# Fitting a nanobody to a PemK/MazF toxin

A surface that mixes hydrocarbon with charge poses an awkward problem: a binder has to cover the greasy parts without stranding polar groups away from water. This site, on a type II toxin-antitoxin system PemK/MazF family toxin from Gammaproteobacteria, set isoleucines, leucines and prolines among glutamates and lysines.

Target sequence: MLKFQPKANTIVMCDFKGFIVPEMVKNRPALVIKKNNQNAKLVTILPISTTKPEPMSEMHIPIAGPIDGKEAWIKCDMLTTVCIERLDRLKIRKDNKNEWVVKSLEDETFELVKKTIAKYFNF

Starting nanobody: QVQLVESGGGLVQAGDSLRLSCAASGRTFNFFYSGWFRQALGKEREFVAVIYWNVDVTYYTDSVKGRFTISRDNAKNTVYLQMNSLKPEDTAVYYCARSRLALYVGIRDESGYDYWGQGTQVTVSS

The two are predicted to dock like this:
């Protein structure tokens, strides 16, 4: 689990234990949208899912999966605030070793994600 | 196998217009973004323009802003580059490029694109 807030545009692992289907309920990658400036234990995120949306909509941003490179989707309609104790760095198994990695979206893609969130909420 | 095929290149005079087209052939699927790159003789291939398939968001390299317009026709799985007020410095082979997914490199970088056409020559004479 993380001890400090990750910065915006950091991809983390999030443990959604205790959530209820059809919420996200698994350990999944998530994109950090915003650190909470008033509470150092809170961040707001979007989950990244490997389940293909059906029907696909503009709320679903297709991305190479941050761990395995396989197709995944940023769910811009599922903005969630969580405690950093749910979060960990990405871990990739490589050559019989676990390797911690830091990944972020390129700036224009992150801007598109923010525009998509704004569109979903009619801002 | 998906193949991208560019068309619409040719020889024109400075000040003229051309419209490039990029169609996908073979088995096709949805692309997340599509763009154009160009390579002048003796230079590295450079980003020209990009459009996202799900929204009308576009980006252009500075030297073509206001002169070039990227657009798409989703029904035809085709991307266009309207090139107006052409200059000799626009002379290049123009490549269509597309990706199904956001990758962890920038949309202005060649490595952000998995599918490439063979290119079409645009030559702008004085």
């Amino acid at each position: 689990m993380l001890k400090f807030q990750p910065k915006a545009n950091t991809i983390v692992m999030c443990d959604f234990k205790g959530f209820i289907v059809p919420e996200m309920v698994k350990n999944r990658p998530a994109l950090v949208i915003k650190k909470n400036n008033q509470n150092a234990k809170l961040v707001t995120i979007l989950p990244i899912s490997t389940t293909k949306p059906e029907p696909m909509s503009e709320m679903h941003i297709p991305i190479a999966g941050p761990i395995d490179g396989k197709e995944a989707w940023i769910k811009c309609d599922m903005l969630t605030t969580v405690c950093i104790e749910r979060l960990d760095r990405l871990k990739i198994r490589k050559d019989n070793k676990n390797e911690w990695v830091v990944k972020s979206l390129e700036d224009e893609t992150f801007e598109l994600v923010k525009k998509t969130i704004a569109k979903y909420f009619n801002f | 196998q998906v193949q991208l095929v560019e068309s619409g290149g040719g020889l024109v005079q400075a000040g003229d217009s051309l419209r490039l087209s990029c169609a996908a052939s073979g088995r096709t699927f949805n692309f997340f973004y599509s763009g154009w790159f160009r390579q002048a003789l003796g230079k590295e291939r450079e980003f020209v323009a990009v459009i996202y398939w799900n929204v009308d968001v576009t980006y252009y390299t500075d030297s073509v802003k206001g002169r070039f317009t990227i657009s798409r026709d989703n029904a035809k799985n085709t991307v266009y580059l309207q090139m107006n007020s052409l200059k000799p410095e626009d002379t290049a082979v123009y490549y269509c490029a597309r990706s199904r997914l956001a990758l962890y490199v920038g949309i202005r970088d060649e490595s952000g694109y998995d599918y490439w056409g063979q290119g079409t020559q645009v030559t702008v004479s004085s």

All structures and binding outcomes here came from prediction, not experiment. Residues are numbered sequentially along each chain, not by an antibody scheme. Every swap was in the nanobody, and each mutant was compared with the parent, the best design up to that point.

## 1. Phe32 to Tyr, Arg100 to Asn

Phe32, in CDR1, rested against the target's Ile61, Pro62 and Leu112, while Arg100, in CDR3, formed a salt bridge with its Glu71. Probably, these swaps left the binder holding the target far less tightly. No reliable pose emerged. A hydroxyl among hydrocarbons or the missing charge could have been responsible.

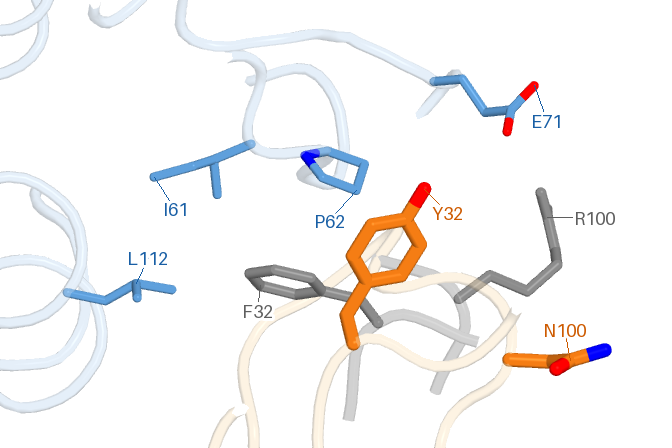
Phe32 to Tyr and Arg100 to Asn, with old side chains gray, new ones orange, and the target's Ile61, Pro62, Glu71 and Leu112 blue. These views use one predicted model apiece and draw its polar contacts as dashes; a bond that most other predictions lack is treated as absent in the text.

## 2. Phe32 to Tyr, Ile107 to Leu

The same CDR1 swap came with a change at Ile107, a CDR3 residue touching the target's Glu108. The prediction was that this variant should bind far less tightly than the parent. Its placement was uncertain even with Arg100 intact, which cast suspicion on Tyr32 without clearing Leu107.

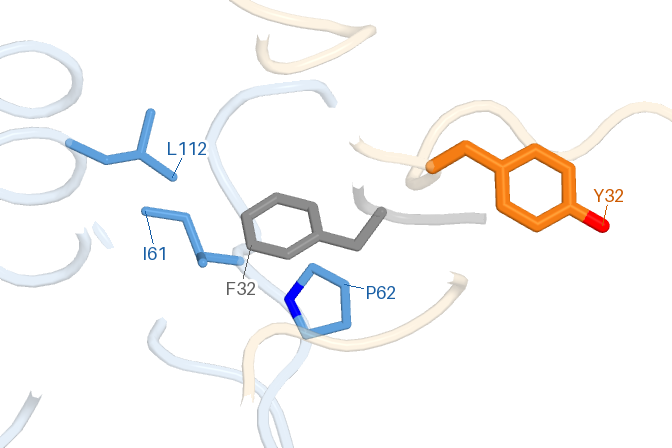
Phe32 to Tyr beside the target's Ile61, Pro62 and Leu112.

## 3. Phe32 to Tyr, Tyr104 to Gln

Alongside Phe32, this mutant altered CDR3's Tyr104, which lay against the target's Ile11, Ala64, Pro66, Lys103 and Leu105 and hydrogen-bonded to the Ala64 backbone. Predicted binding was severely impaired, with no dependable pose. Glutamine lacks a broad ring to cover that patch, though Tyr32 again confounded the result.

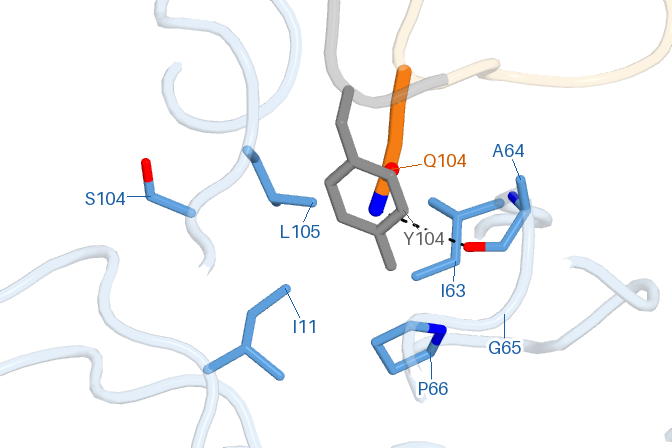
Tyr104 to Gln among the target's Ile11, Ala64, Pro66 and Leu105.

## 4. Leu101 to Phe, Leu103 to Ile

In CDR3, Leu101 contacted the target's Pro62, Ile63, Ala64 and Glu71, while Leu103 only grazed Ala64. The pair probably left the binder gripping much more weakly. The model found no convincing arrangement; perhaps a rigid ring at 101 crowded the target's strand.

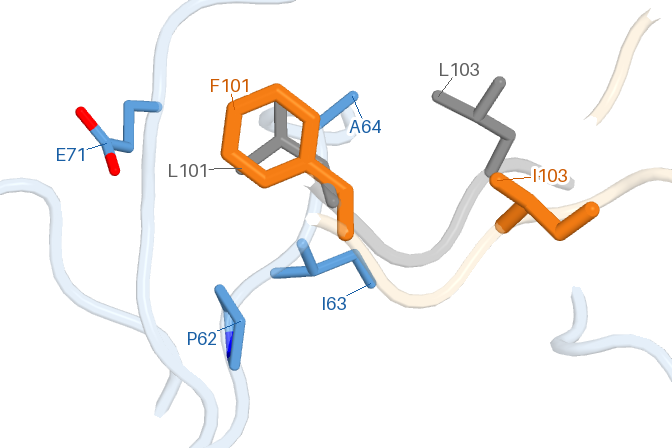
Leu101 to Phe and Leu103 to Ile near the target's Pro62, Ile63, Ala64 and Glu71.

## 5. Ser99 to Gln

Ser99, at the base of CDR3, had no lasting contact with the target. By prediction, the Gln99 variant should bind more tightly, and it became the parent.

Glutamine made no steady contact either, but in CDR2, Trp53 now met the target's Glu58, and Asn54 hydrogen-bonded to the Glu58 backbone and to Thr116. The longer side chain may have helped indirectly by adjusting how the loops sat.

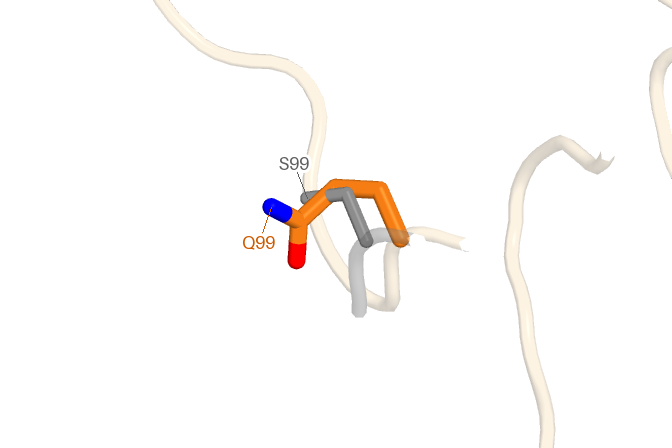
Ser99 to Gln, with no target residue close enough to draw.

## 6. Trp53 to Tyr, Tyr104 to Val

Trp53 leaned on the target's Ser57 and Glu58, and Tyr104's patch now included the target's Ile63. Modelled binding was badly impaired, and the pose was unresolved. Both side chains shrank, and valine could plausibly neither span the patch nor supply tyrosine's hydrogen bond.

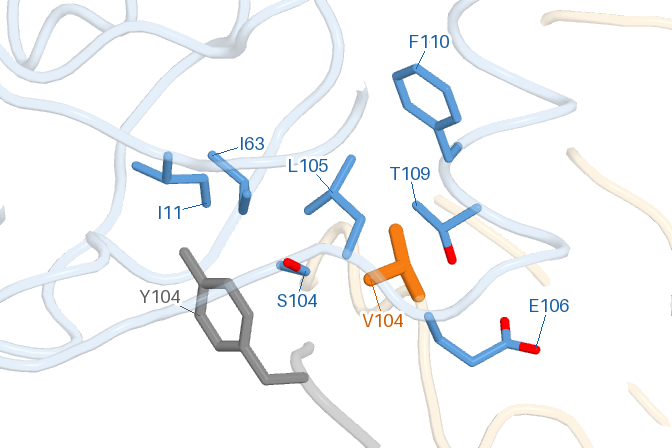
Tyr104 to Val, with the variant laid onto the earlier design's pose, near the target's Ile11, Ile63 and Leu105.

## 7. Tyr52 to Phe, Arg108 to Gly

CDR2's Tyr52 touched the target's Leu112, and CDR3's Arg108 formed a salt bridge with the target's Glu108. Probably, these swaps left the binder holding about as tightly as before, so the parent stayed.

Phe52 kept the leucine contact, while Gly108 made no steady contact. The salt bridge seemed dispensable, perhaps because water competes well for such charges.

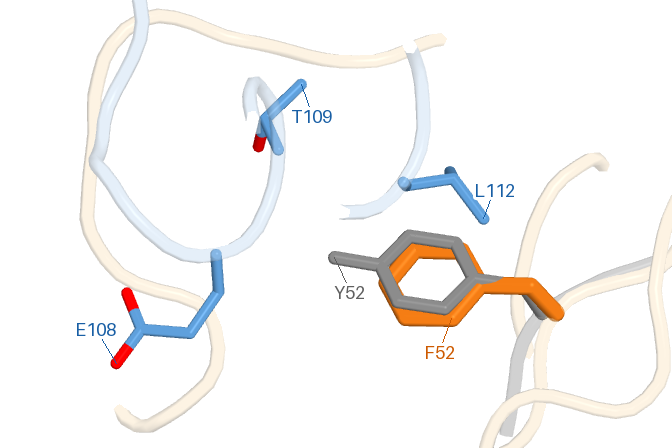
Tyr52 to Phe beside the target's Glu108, Thr109 and Leu112.

## 8. Asn54 to Ile, Tyr104 to Gly

Asn54 hydrogen-bonded to the target's Glu58 backbone and Thr116, and Tyr104 covered the patch around its Ala64. This variant should, on prediction, bind far less tightly than the parent. No trustworthy pose was found. Isoleucine's side chain cannot hydrogen-bond and glycine has none at all, so either loss might have mattered.

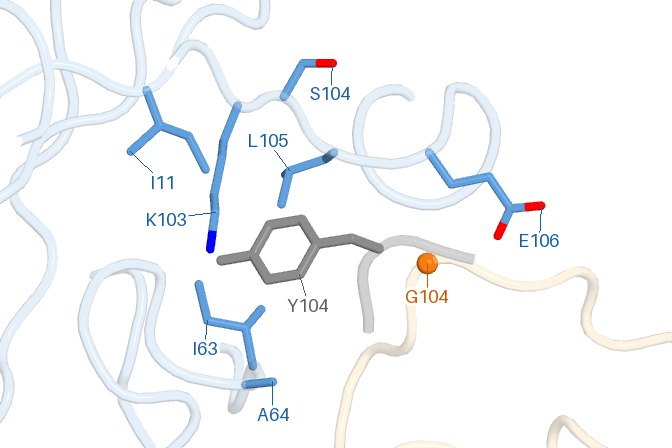
Tyr104 to Gly near the target's Ile11, Ile63, Ala64 and Leu105.

## 9. Leu101 to Val, Val105 to Leu

Leu101 lay along the target's Pro62 to Ala64 and reached Glu71; Val105, also in CDR3, brushed its Glu106. Computed binding was greatly impaired.

Both replacements kept those neighbors, although Tyr104 lost the target's Ile63. The contacts hardly explained so large a drop; valine's branching next to the backbone may have strained the loop.

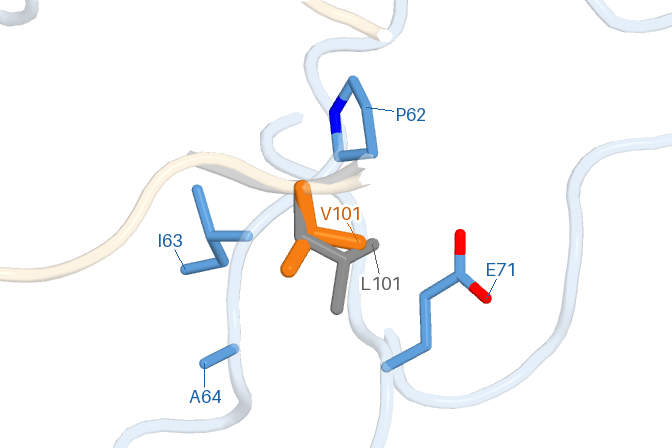
Leu101 to Val against the target's Pro62, Ile63, Ala64 and Glu71.

## 10. Tyr104 to Gly

Here the ring that covered the target's Ile11, Ile63, Pro66 and their neighbors was the only thing removed. The swap probably left the binder attached far less tightly.

Gly104 merely skimmed the target's Glu106. In CDR2, Val55 lost the target's Leu112 and Tyr59 lost its Glu108, suggesting that Tyr104 positioned the whole nanobody. This swap alone could account for mutant 8.

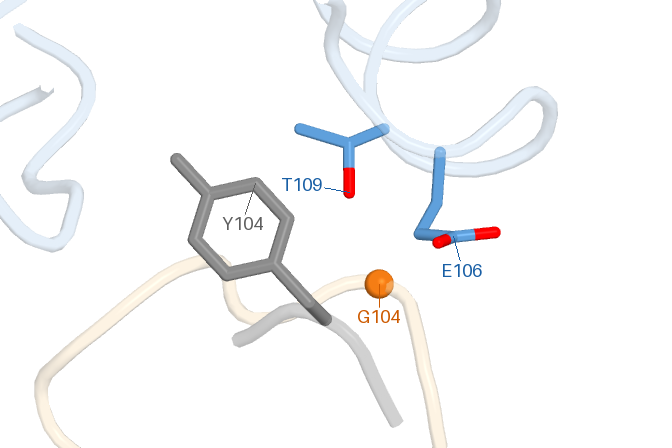
Tyr104 to Gly, with the old binder laid onto the new pose, near the target's Glu106 and Thr109.

## 11. Val105 to Thr

Val105 had only a glancing contact with the target's Glu106. The threonine variant should bind less tightly than the parent, according to the model.

That light contact remained, but Trp53 lost the target's Glu58 and Tyr104 no longer nestled against its Ala64. Even a similarly shaped side chain apparently disturbed the neighboring tyrosine.

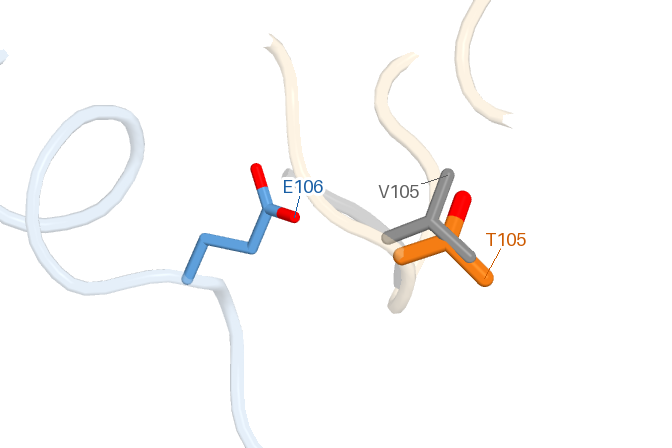
Val105 to Thr beside the target's Glu106.

## 12. Leu101 to Trp, Ile107 to Arg

Leu101 lined the target's strand at Pro62 to Ala64, and Ile107 touched its Glu108. Expected binding was heavily impaired, and the complex had no clear geometry. As with phenylalanine, a ring at 101 may have fitted poorly, but Arg107 could share the blame.

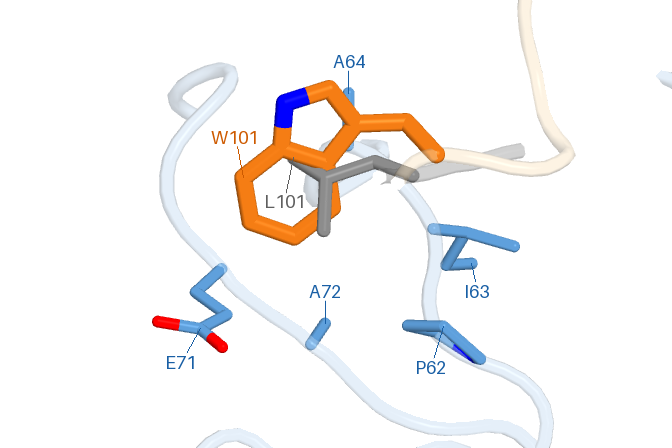
Leu101 to Trp near the target's Pro62, Ile63, Ala64 and Glu71.

## 13. Asn54 to Gly

Asn54 sat against the target's Glu58, hydrogen-bonding to its backbone and to Thr116. Probably, glycine left the binder holding about as tightly, and the parent was retained.

Only a faint Glu58 contact survived. Those hydrogen bonds evidently added little, so their appearance was unlikely to be the whole explanation for mutant 5.

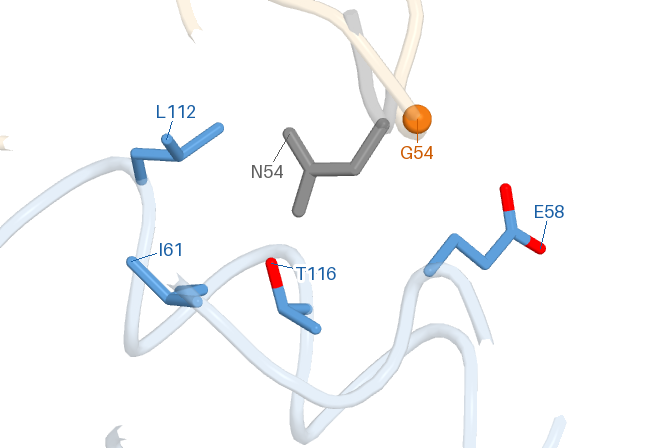
Asn54 to Gly near the target's Glu58 and Thr116.

## 14. Phe32 to Leu, Ile107 to Val

Phe32 touched the target's Ile61, Pro62 and Leu112, and Ile107 its Glu108. The model indicated that this variant should bind more tightly than the parent, and both swaps were carried forward.

Leu32 kept Ile61 and Leu112, and Val107 kept Glu108. In CDR2, Trp53 and Asn54 eased away from the target's Glu58, and Val57 from its Leu112. Smaller hydrophobic side chains may have seated more comfortably, though neither was tested alone.

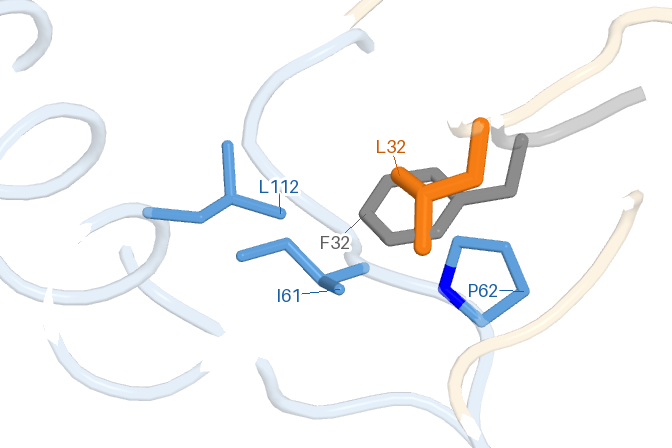
Phe32 to Leu beside the target's Ile61, Pro62 and Leu112.

## 15. Leu103 to His

Leu103 scarcely reached the target's Ala64. Predicted binding with histidine was impaired.

His103 was just as peripheral, while Leu32 traded the target's Leu112 for Pro62. The contacts offered no clear cause, though the polar ring may have unsettled CDR3.

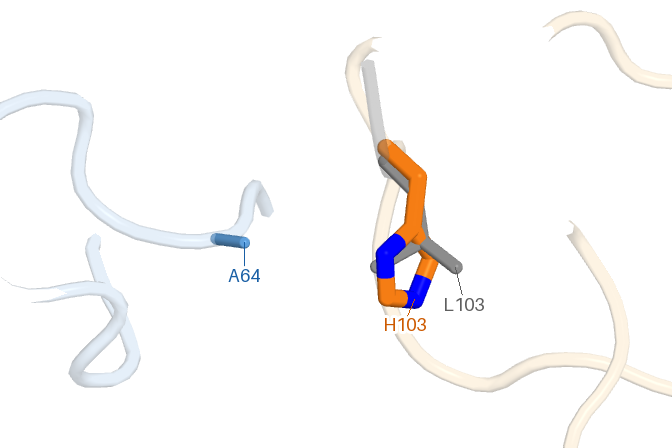
Leu103 to His beside the target's Ala64.

## 16. Val55 to Leu, Leu101 to Arg

Val55 touched the target's Leu112, and Leu101 its Pro62, Ile63 and Ala64. These swaps probably left the binder holding more tightly, and the mutant became the parent.

Leu55 reached the target's Lys115 and Lys119. Arg101 kept the strand contacts and added a hydrogen bond to the target's Gly69 backbone. Tyr52 gained contact with the target's Glu108 and a bond to its Thr109 backbone, while Leu32 shifted from Leu112 to Pro62, and Asn54 and Val57 lost lysine contacts.

Arginine's flexible, unbranched stem may have fitted where rings and valine did not, but the gain could also have come from Leu55.

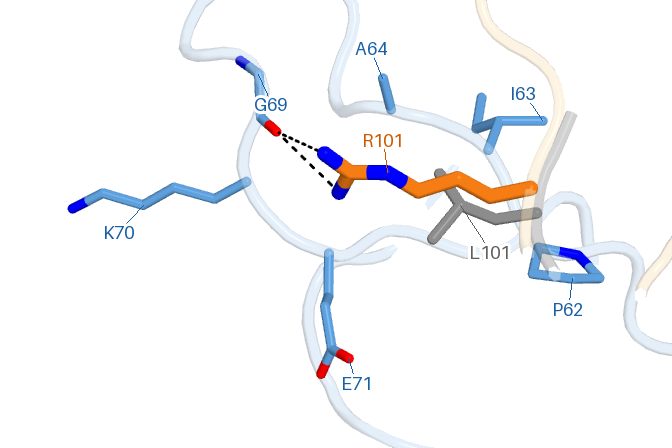
Leu101 to Arg along the target's Pro62, Ile63, Ala64 and Gly69.

## 17. Ala102 to Met

CDR3's Ala102 touched the target's Ile63 and made backbone-to-backbone hydrogen bonds with its Pro62 and Ala64. The methionine variant should, by prediction, bind far less tightly than the parent.

The backbone bonds survived, and Met102 reached the target's Thr109, but Tyr52 lost its hold on Thr109 and Glu108. The extra bulk likely displaced that tyrosine, a cost that new contacts from Leu55 and Val57 did not repay.

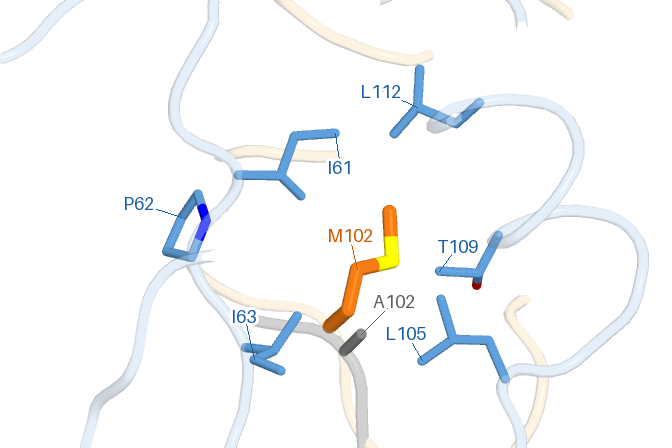
Ala102 to Met among the target's Ile63, Leu105, Thr109 and Leu112.

## What the target wanted

The best design was mutant 16, carrying Leu32, Leu55, Gln99, Arg101 and Val107. It had a confidently modelled interface and was predicted to bind far better than the starting nanobody.

Final sequence: QVQLVESGGGLVQAGDSLRLSCAASGRTFNFLYSGWFRQALGKEREFVAVIYWNLDVTYYTDSVKGRFTISRDNAKNTVYLQMNSLKPEDTAVYYCARQRRALYVGVRDESGYDYWGQGTQVTVSS

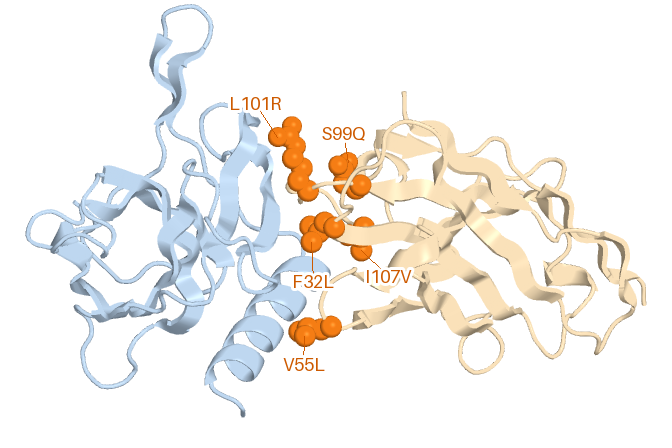
The final complex, with the target pale blue, the binder pale orange and the changed side chains as orange spheres.

The predictions favored a CDR3 laid along the target's Pro62 to Ala64, with small Ala102 pairing backbone to backbone and Tyr104 filling the hydrophobic patch. They favored leucine or arginine at binder position 101, glutamine at 99, and compact hydrophobic residues at 32 and 107. In CDR2, Tyr52 and Leu55 covered the target's helix from Glu108 to Lys119. Asn54's side chain and Arg108's salt bridge looked optional, whereas Arg100's bridge to the target's Glu71 was never tested alone.

The predictions argued against removing Tyr104's ring, enlarging Ala102 to methionine, or putting the tested polar residues at 103 and 105. Tyrosine at 32, and rings or valine at 101, also fared badly, though only in combination with other swaps.